Mutations in a minibinder against the bS18 alanine N-acetyltransferase

The starting design is a 63-residue minibinder that sets its three-stranded sheet against the [ribosomal protein bS18]-alanine N-acetyltransferase of Pseudomonadota. Every structure and outcome here is computed by a prediction model, and no binding was measured.

Target sequence: MLPADLDEVLALEQSVYPHPWSRGNFSDSLAVGYHAWVLRDQGALAGYFLLMGAPDEAHLLNVSVAAARQGQGLGRYLLDKVAACARGLAAQSLLLEVRPSNERARAIYQRYGFVEIGRRKAYYPAHNGQREDAIVMRVVL

Starting design: MYAFRALFEDGGEYYILRVKIKDREEYYRYKELIKKAIERFTSIEDLMDYFRENGLEVYANKN

Predicted structure:
Amino acid sequence: MLPADLDEVLALEQSVYPHPWSRGNFSDSLAVGYHAWVLRDQGALAGYFLLMGAPDEAHLLNVSVAAARQGQGLGRYLLDKVAACARGLAAQSLLLEVRPSNERARAIYQRYGFVEIGRRKAYYPAHNGQREDAIVMRVVL
Amino acid sequence: MYAFRALFEDGGEYYILRVKIKDREEYYRYKELIKKAIERFTSIEDLMDYFRENGLEVYANKN
């Protein structure tokens, strides 16, 4: 993922999430040196992910598939690429946060082998200025 | 390259704070300082100035 990809990435993000990341959140992620990758199919953006390294673990910060491409195994494909990247960082585990209300993503992560290990209160913005907790999930690599 | 990523509240506004960390040694050196500072400060600008004064590269955006 390069700065030149951000217009397409932001458009995809806004099309699949009710509470998308801002452009500032993507640009800060690139500036701090996160591992950010795009998936292109015949030049079209099909998905992306952002991964943060830490000692002995890696954190999946965002993984997204274009709405028209969902249900085609690309979610699993991207998670395999995330896990490969995390292993390349010598991570022993991979962590993520997910909204309790995001049933589709939770099901995908559970099938991949992620298990809930905790929660973060009021982590996500929600409707009417409210906030939603995060479920913290982990998989051993 | 590592980072600390945290949610910070300033007067009812929420920020995603990111602190750039070079390596494992720097991570363990600053881990407690960063965690205690996030709990101590109530202003995002003062918190960021504190991290910069400690030689840390820091970013924040509204969440």
């Amino acid at each position: 993922m390069l700065p030149a990809d951000l217009d397409e990435v932001l458009a995809l993000e806004q099309s699949v999430y009710p509470h998308p990341w801002s452009r500032g959140n993507f640009s800060d992620s690139l500036a701090v040196g996160y591992h950010a990758w795009v998936l292109r199919d015949q030049g079209a953006l099909a998905g992306y992910f952002l991964l943060m390294g830490a000692p002995d673990e890696a954190h999946l910060l965002n993984v997204s598939v274009a709405a028209a491409r969902q249900g085609q195994g690309l979610g699993r494909y991207l998670l395999d690429k995330v896990a490969a990247c995390a292993r390349g960082l010598a991570a022993q585990s991979l962590l993520l946060e997910v909204r309790p209300s995001n049933e589709r993503a939770r099901a995908i992560y559970q099938r991949y082998g992620f298990v809930e290990i905790g929660r973060r209160k009021a982590y996500y913005p929600a409707h009417n200025g409210q906030r939603e907790d995060a479920i913290v999930m982990r998989v051993v690599l | 390259m590592y980072a600390f990523r945290a949610l910070f509240e300033d007067g009812g506004e929420y920020y995603i704070l990111r602190v750039k960390i070079k390596d494992r040694e720097e991570y363990y050196r600053y881990k407690e300082l960063i965690k205690k500072a996030i709990e101590r400060f109530t202003s995002i600008e003062d918190l960021m100035d504190y991290f910069r004064e400690n030689g840390l590269e820091v970013y924040a955006n509204k969440n």

On the binder's first strand, Y2, A3, R5 and L7 cover a target surface that includes M52 to P55, L61 and Y123. The second and third strands bring R18, K20, Y59 and N61 to the target helix running from G24 to V32. The binder's first helix meets target P55 and D56, and its last residue reaches target Y123 and P125. Each mutant is compared with its parent, the best design up to that point.

1. What does E25K do in the binder's first helix? Predicted binding is essentially unchanged, and the starting design remains the parent. Neither glutamate nor lysine makes a lasting contact with the target, which probably explains why the charge can be reversed.

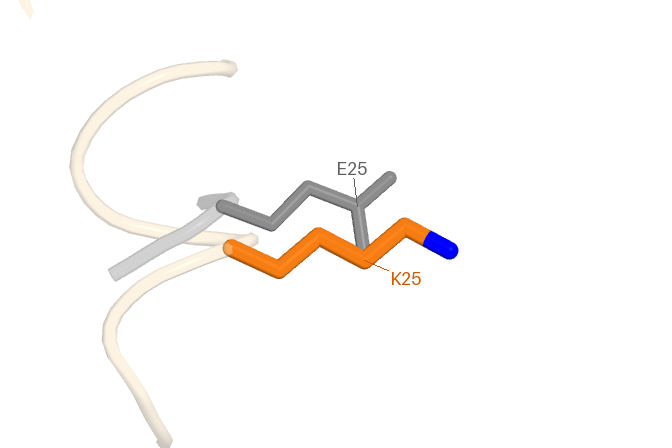
E25K, with the old side chain in gray and the new in orange; target residues, blue in close-ups, are too distant to appear here. Each close-up shows one of several predicted models, with close polar atoms joined by dashes; some don't hold up in repeat predictions, and the text doesn't count them.

2. How does K20I fare on the second strand? It is predicted to impair binding and is dropped. The lysine rests against target V32, whereas the isoleucine mutant cannot be placed reliably. A hydrophobic residue might seem a natural partner for valine, but this spot may need lysine's reach or its polar tip.

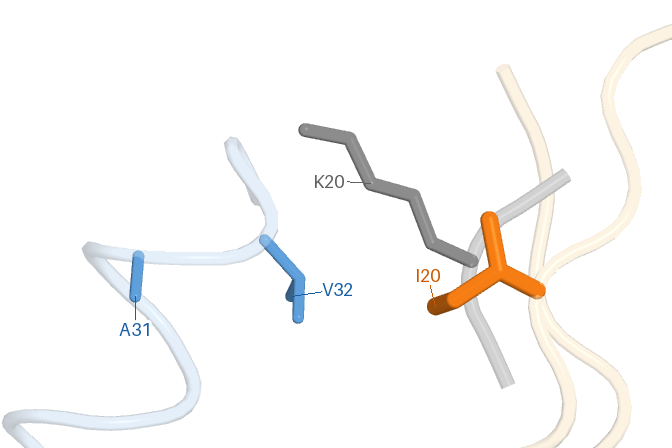
K20I beside target A31 and V32.

3. What comes of N61S on the third strand? The mutant ranks about level with the parent, which stays. Like asparagine, serine touches target G24 and hydrogen bonds to its backbone and to target D28, while also contacting target N25. A smaller polar side chain seems able to do the same job.

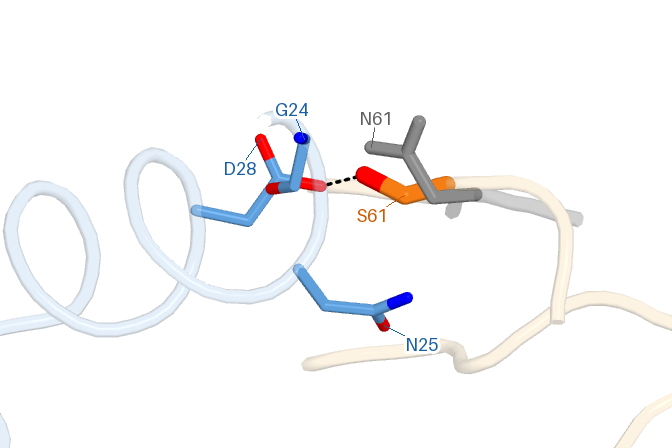
N61S with target G24, N25 and D28.

4. And N61Y, at the same position? Predicted binding is weaker, so asparagine is retained. Its hydrogen bonds to target G24 and D28 give way to an uncertain binding arrangement. Since serine is tolerated, the likely difficulty is fitting a bulky ring so close to the target helix.

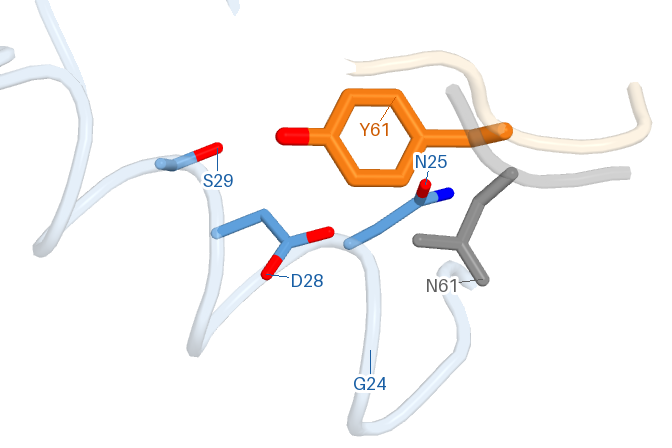
N61Y with target G24, N25, D28 and S29.

5. What is the effect of R5V on the first strand? It is predicted to diminish binding and is set aside. Arginine lies along target M52 and L61 and hydrogen bonds to target Y123. With valine, no dependable complex emerges, perhaps because it is too short for that surface and has no polar end.

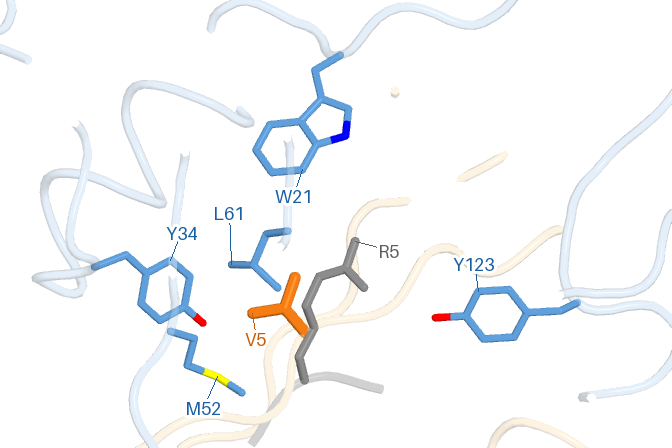
R5V among target W21, Y34, M52, L61 and Y123.

6. How does Y59G on the third strand compare? This mutant is predicted to bind more weakly, and tyrosine stays. The ring covers D28, A31 and V32 on the target helix, and without it the binder's placement is doubtful. Glycine offers no side chain for packing and may also loosen the strand.

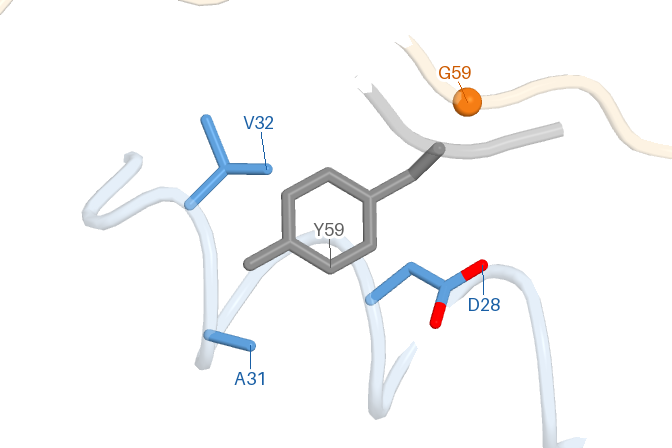
Y59G opposite target D28, A31 and V32.

7. What happens with Y28F in the first helix? Predicted binding holds steady, and the parent is kept. Both rings sit against target P55. Aromatic faces pair well with proline, and the hydroxyl appears to add little.

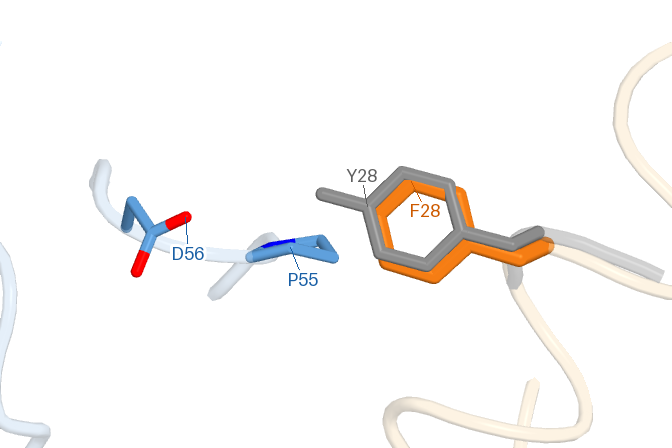
Y28F near target P55 and D56.

8. What does N63V do at the end of the binder? It ranks worse and is not kept. Asparagine hydrogen bonds to the backbone of target Y123 and touches target P125, while the valine mutant has no well-defined position on the target. Valine's side chain cannot form hydrogen bonds, a plausible reason for the decline.

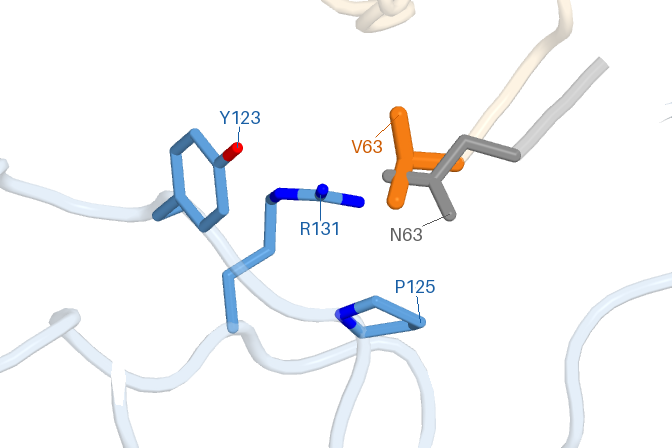
N63V with target Y123, P125 and R131.

9. Where does Y14W, on the second strand, rank? It comes out about even, leaving the parent in place. Tryptophan leans on target R131 just as tyrosine does. Either ring can offer a flat surface to an arginine, and the larger one brings no evident advantage.

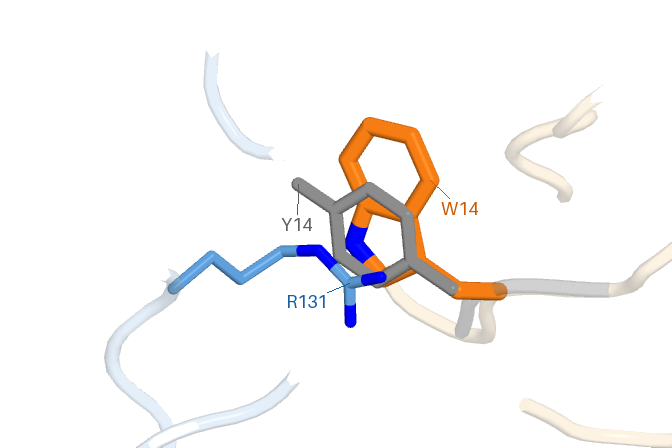
Y14W beside target R131.

10. Back on the first strand, how does R5I do? It is predicted to impair binding, so arginine remains. The parent's contacts with target M52, L61 and Y123 have no trustworthy counterpart in the mutant. Taken with R5V, this suggests that a branched hydrophobic residue cannot replace arginine's combination of length and hydrogen bonding.

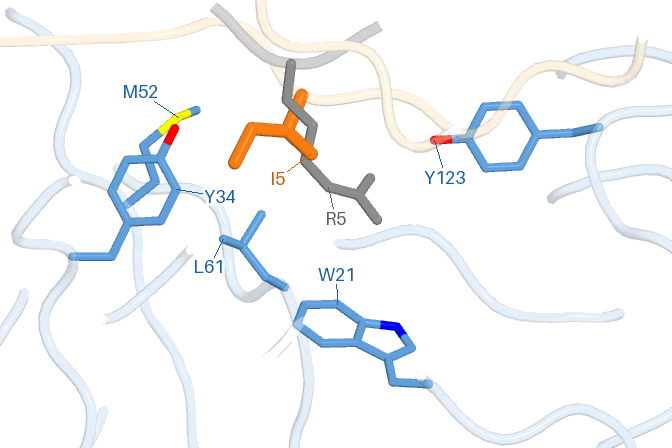
R5I among target W21, Y34, M52, L61 and Y123.

11. What about Y14F? There is no clear change in predicted binding, and the parent stands. Phenylalanine preserves the contact with target R131. Tyrosine, tryptophan and phenylalanine thus look interchangeable here, although they do not show whether a ring is required.

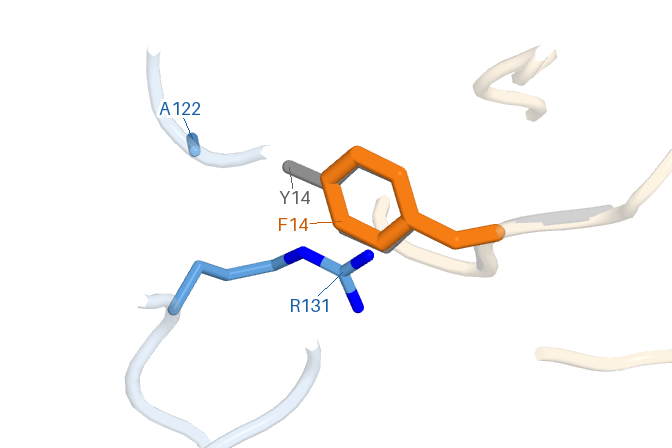
Y14F with target A122 and R131.

12. What follows from R18M on the second strand? It is predicted to boost binding greatly, and this mutant becomes the parent. Arginine forms a salt bridge with target D28 and a hydrogen bond with target N25. Methionine gives up both but still nestles against target D28, V32 and Y34. Elsewhere, binder A3 gains a backbone-to-backbone hydrogen bond with target G53, binder K20 gains a bond to the backbone of target A31, and binder N61 switches from the backbone of target G24 to that of N25. A flexible, uncharged side chain probably suits this partly hydrophobic patch and lets the sheet settle, outweighing the lost salt bridge.

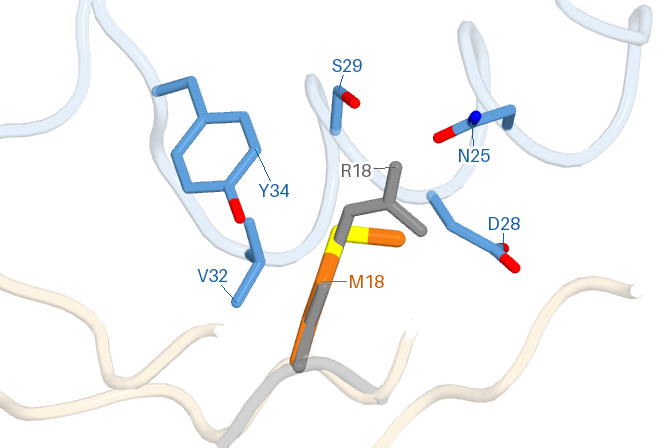
R18M with target N25, D28, S29, V32 and Y34.

13. How does the new parent respond to Y28M? Predicted binding is weaker, and the mutation is dropped. Methionine still touches target P55, but the hydrogen bonds from binder A3, K20 and N61 that arrived with R18M disappear. Given that phenylalanine was tolerated earlier, a ring against the proline may help hold the whole binder in position.

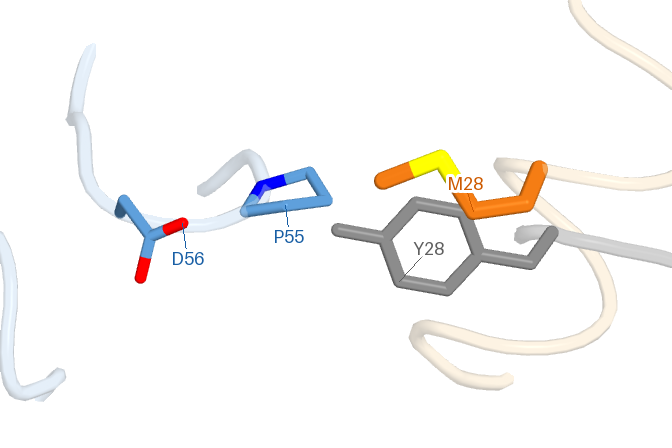
Y28M near target P55 and D56.

14. What does K20I do with M18 in place? The mutant ranks far worse, so lysine stays. In this parent, lysine both contacts target V32 and hydrogen bonds to the backbone of target A31. The isoleucine mutant again lacks a reliable placement, and having that bond to lose may explain the steeper fall.

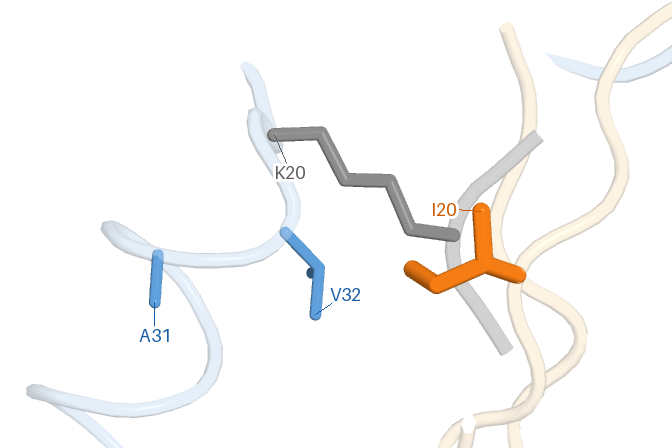
K20I in the R18M parent, beside target A31 and V32.

15. How does Y2F fare on the first strand? It is predicted to bind about as tightly as the parent, which is retained. Either ring lies across target G53, A54 and P55, so the contact seems to owe little to the hydroxyl.

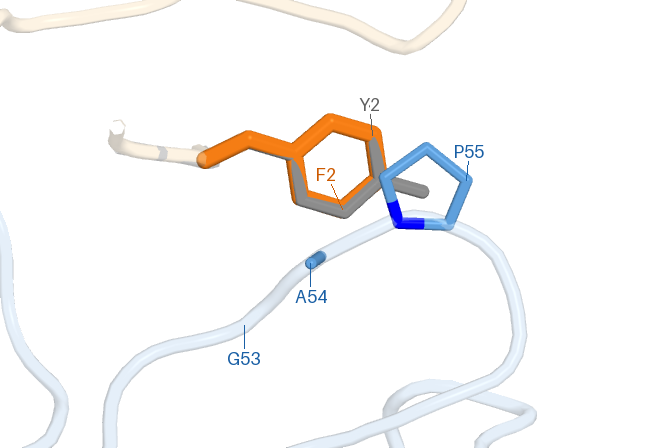
Y2F with target G53, A54 and P55.

16. What comes of M1Q at the binder's N-terminus? It is predicted to improve binding and is carried forward, making R18M+M1Q the parent. Glutamine keeps methionine's contact with target G33, and its backbone now hydrogen bonds to target H35. Because that bond comes from the main chain, the side chain may act indirectly, by changing how the terminus lies.

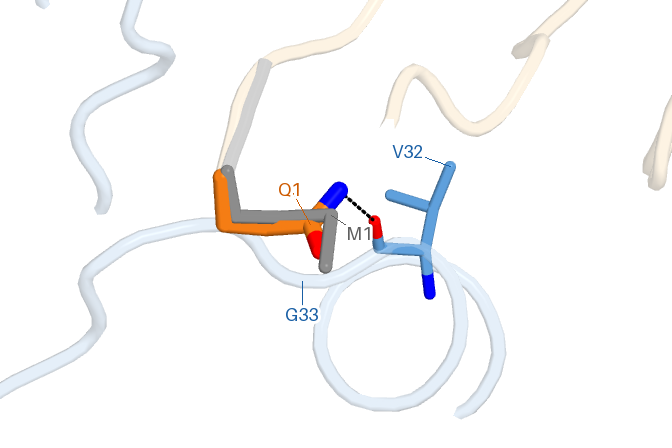
M1Q next to target V32 and G33.

17. What is the effect of I16E on the second strand? The ranking hardly moves, and the mutation is not adopted. Isoleucine has no consistent target contact, and glutamate only grazes target N25 and Y34. Binder R5 gains a salt bridge with target E97 but also nears the like charge of target R120, while binder N63 loses its contact with target P125 and its backbone hydrogen bond to target R131. These shifts may roughly cancel.

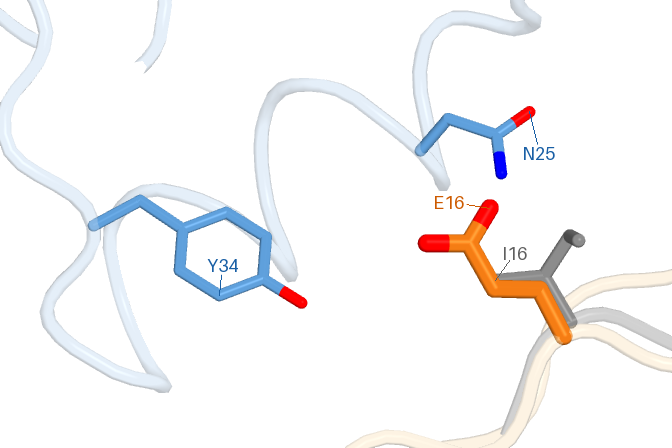
I16E with target N25 and Y34.

18. How does K20W compare? It is predicted to diminish binding sharply, and the parent stays. Lysine's hydrogen bond to target A31 and packing against target V32 are replaced by a complex too uncertain to interpret. As isoleucine also ranks worse, the site seems to favor a slender chain ending in an amine over hydrophobic bulk.

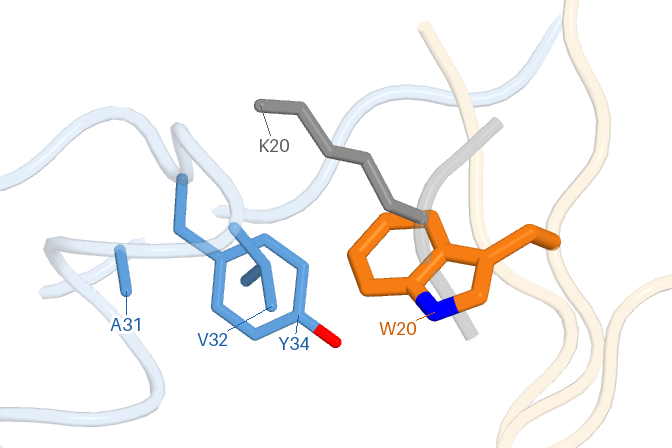
K20W with target A31, V32 and Y34.

19. What happens with F51L in the second helix? Predicted binding is stronger, and the mutation is kept. Neither residue has a lasting contact with the target. Binder N63 gains a hydrogen bond to the backbone of target Y123, while losing its contact with target P125 and its side-chain bond to target R131. Binder R5 also loses its bond to target Y123. These exchanges do not readily explain the gain, which might come from repacking within the binder.

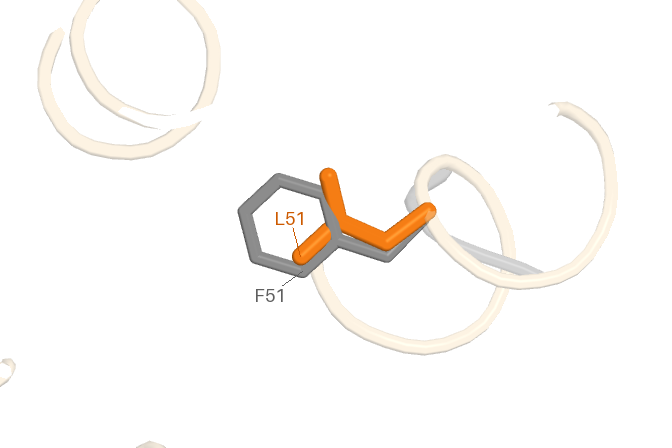
F51L, with no target residue near enough to be drawn.

The best design overall is M1Q+R18M+F51L. Its interface is modelled with confidence, and it is predicted to bind far more tightly than the starting design.

Final design: QYAFRALFEDGGEYYILMVKIKDREEYYRYKELIKKAIERFTSIEDLMDYLRENGLEVYANKN

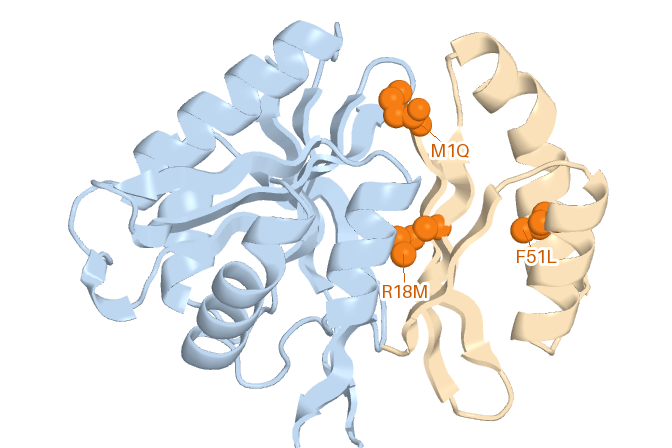
The final complex, with the target in pale blue, the binder in pale orange and the side chains changed by M1Q+R18M+F51L as orange spheres.

What, then, does this target want from a binder? Along the target's G24 to V32 helix and neighboring Y34, the predictions favor packing combined with hydrogen bonds to the target backbone. That means methionine rather than arginine at binder position 18, lysine at 20, tyrosine rather than glycine at 59, and a small polar residue such as asparagine or serine at 61. Around target P55 they favor aromatic rings, with tyrosine or phenylalanine serving at binder positions 2 and 28. Either of these, or tryptophan, serves at binder position 14 against target R131.

The predictions also favor a long arginine at binder position 5, which in the final design spans target M52 and L61 and hydrogen bonds to target Y34. Glutamine at 1 and asparagine at 63 suit the binder's ends, and leucine at 51 helps from outside the interface. The changes they argue against are short branched hydrophobic residues at binder positions 5 and 63, isoleucine or tryptophan at 20, a bulky ring at 61, and loss of the ring at 28 or 59.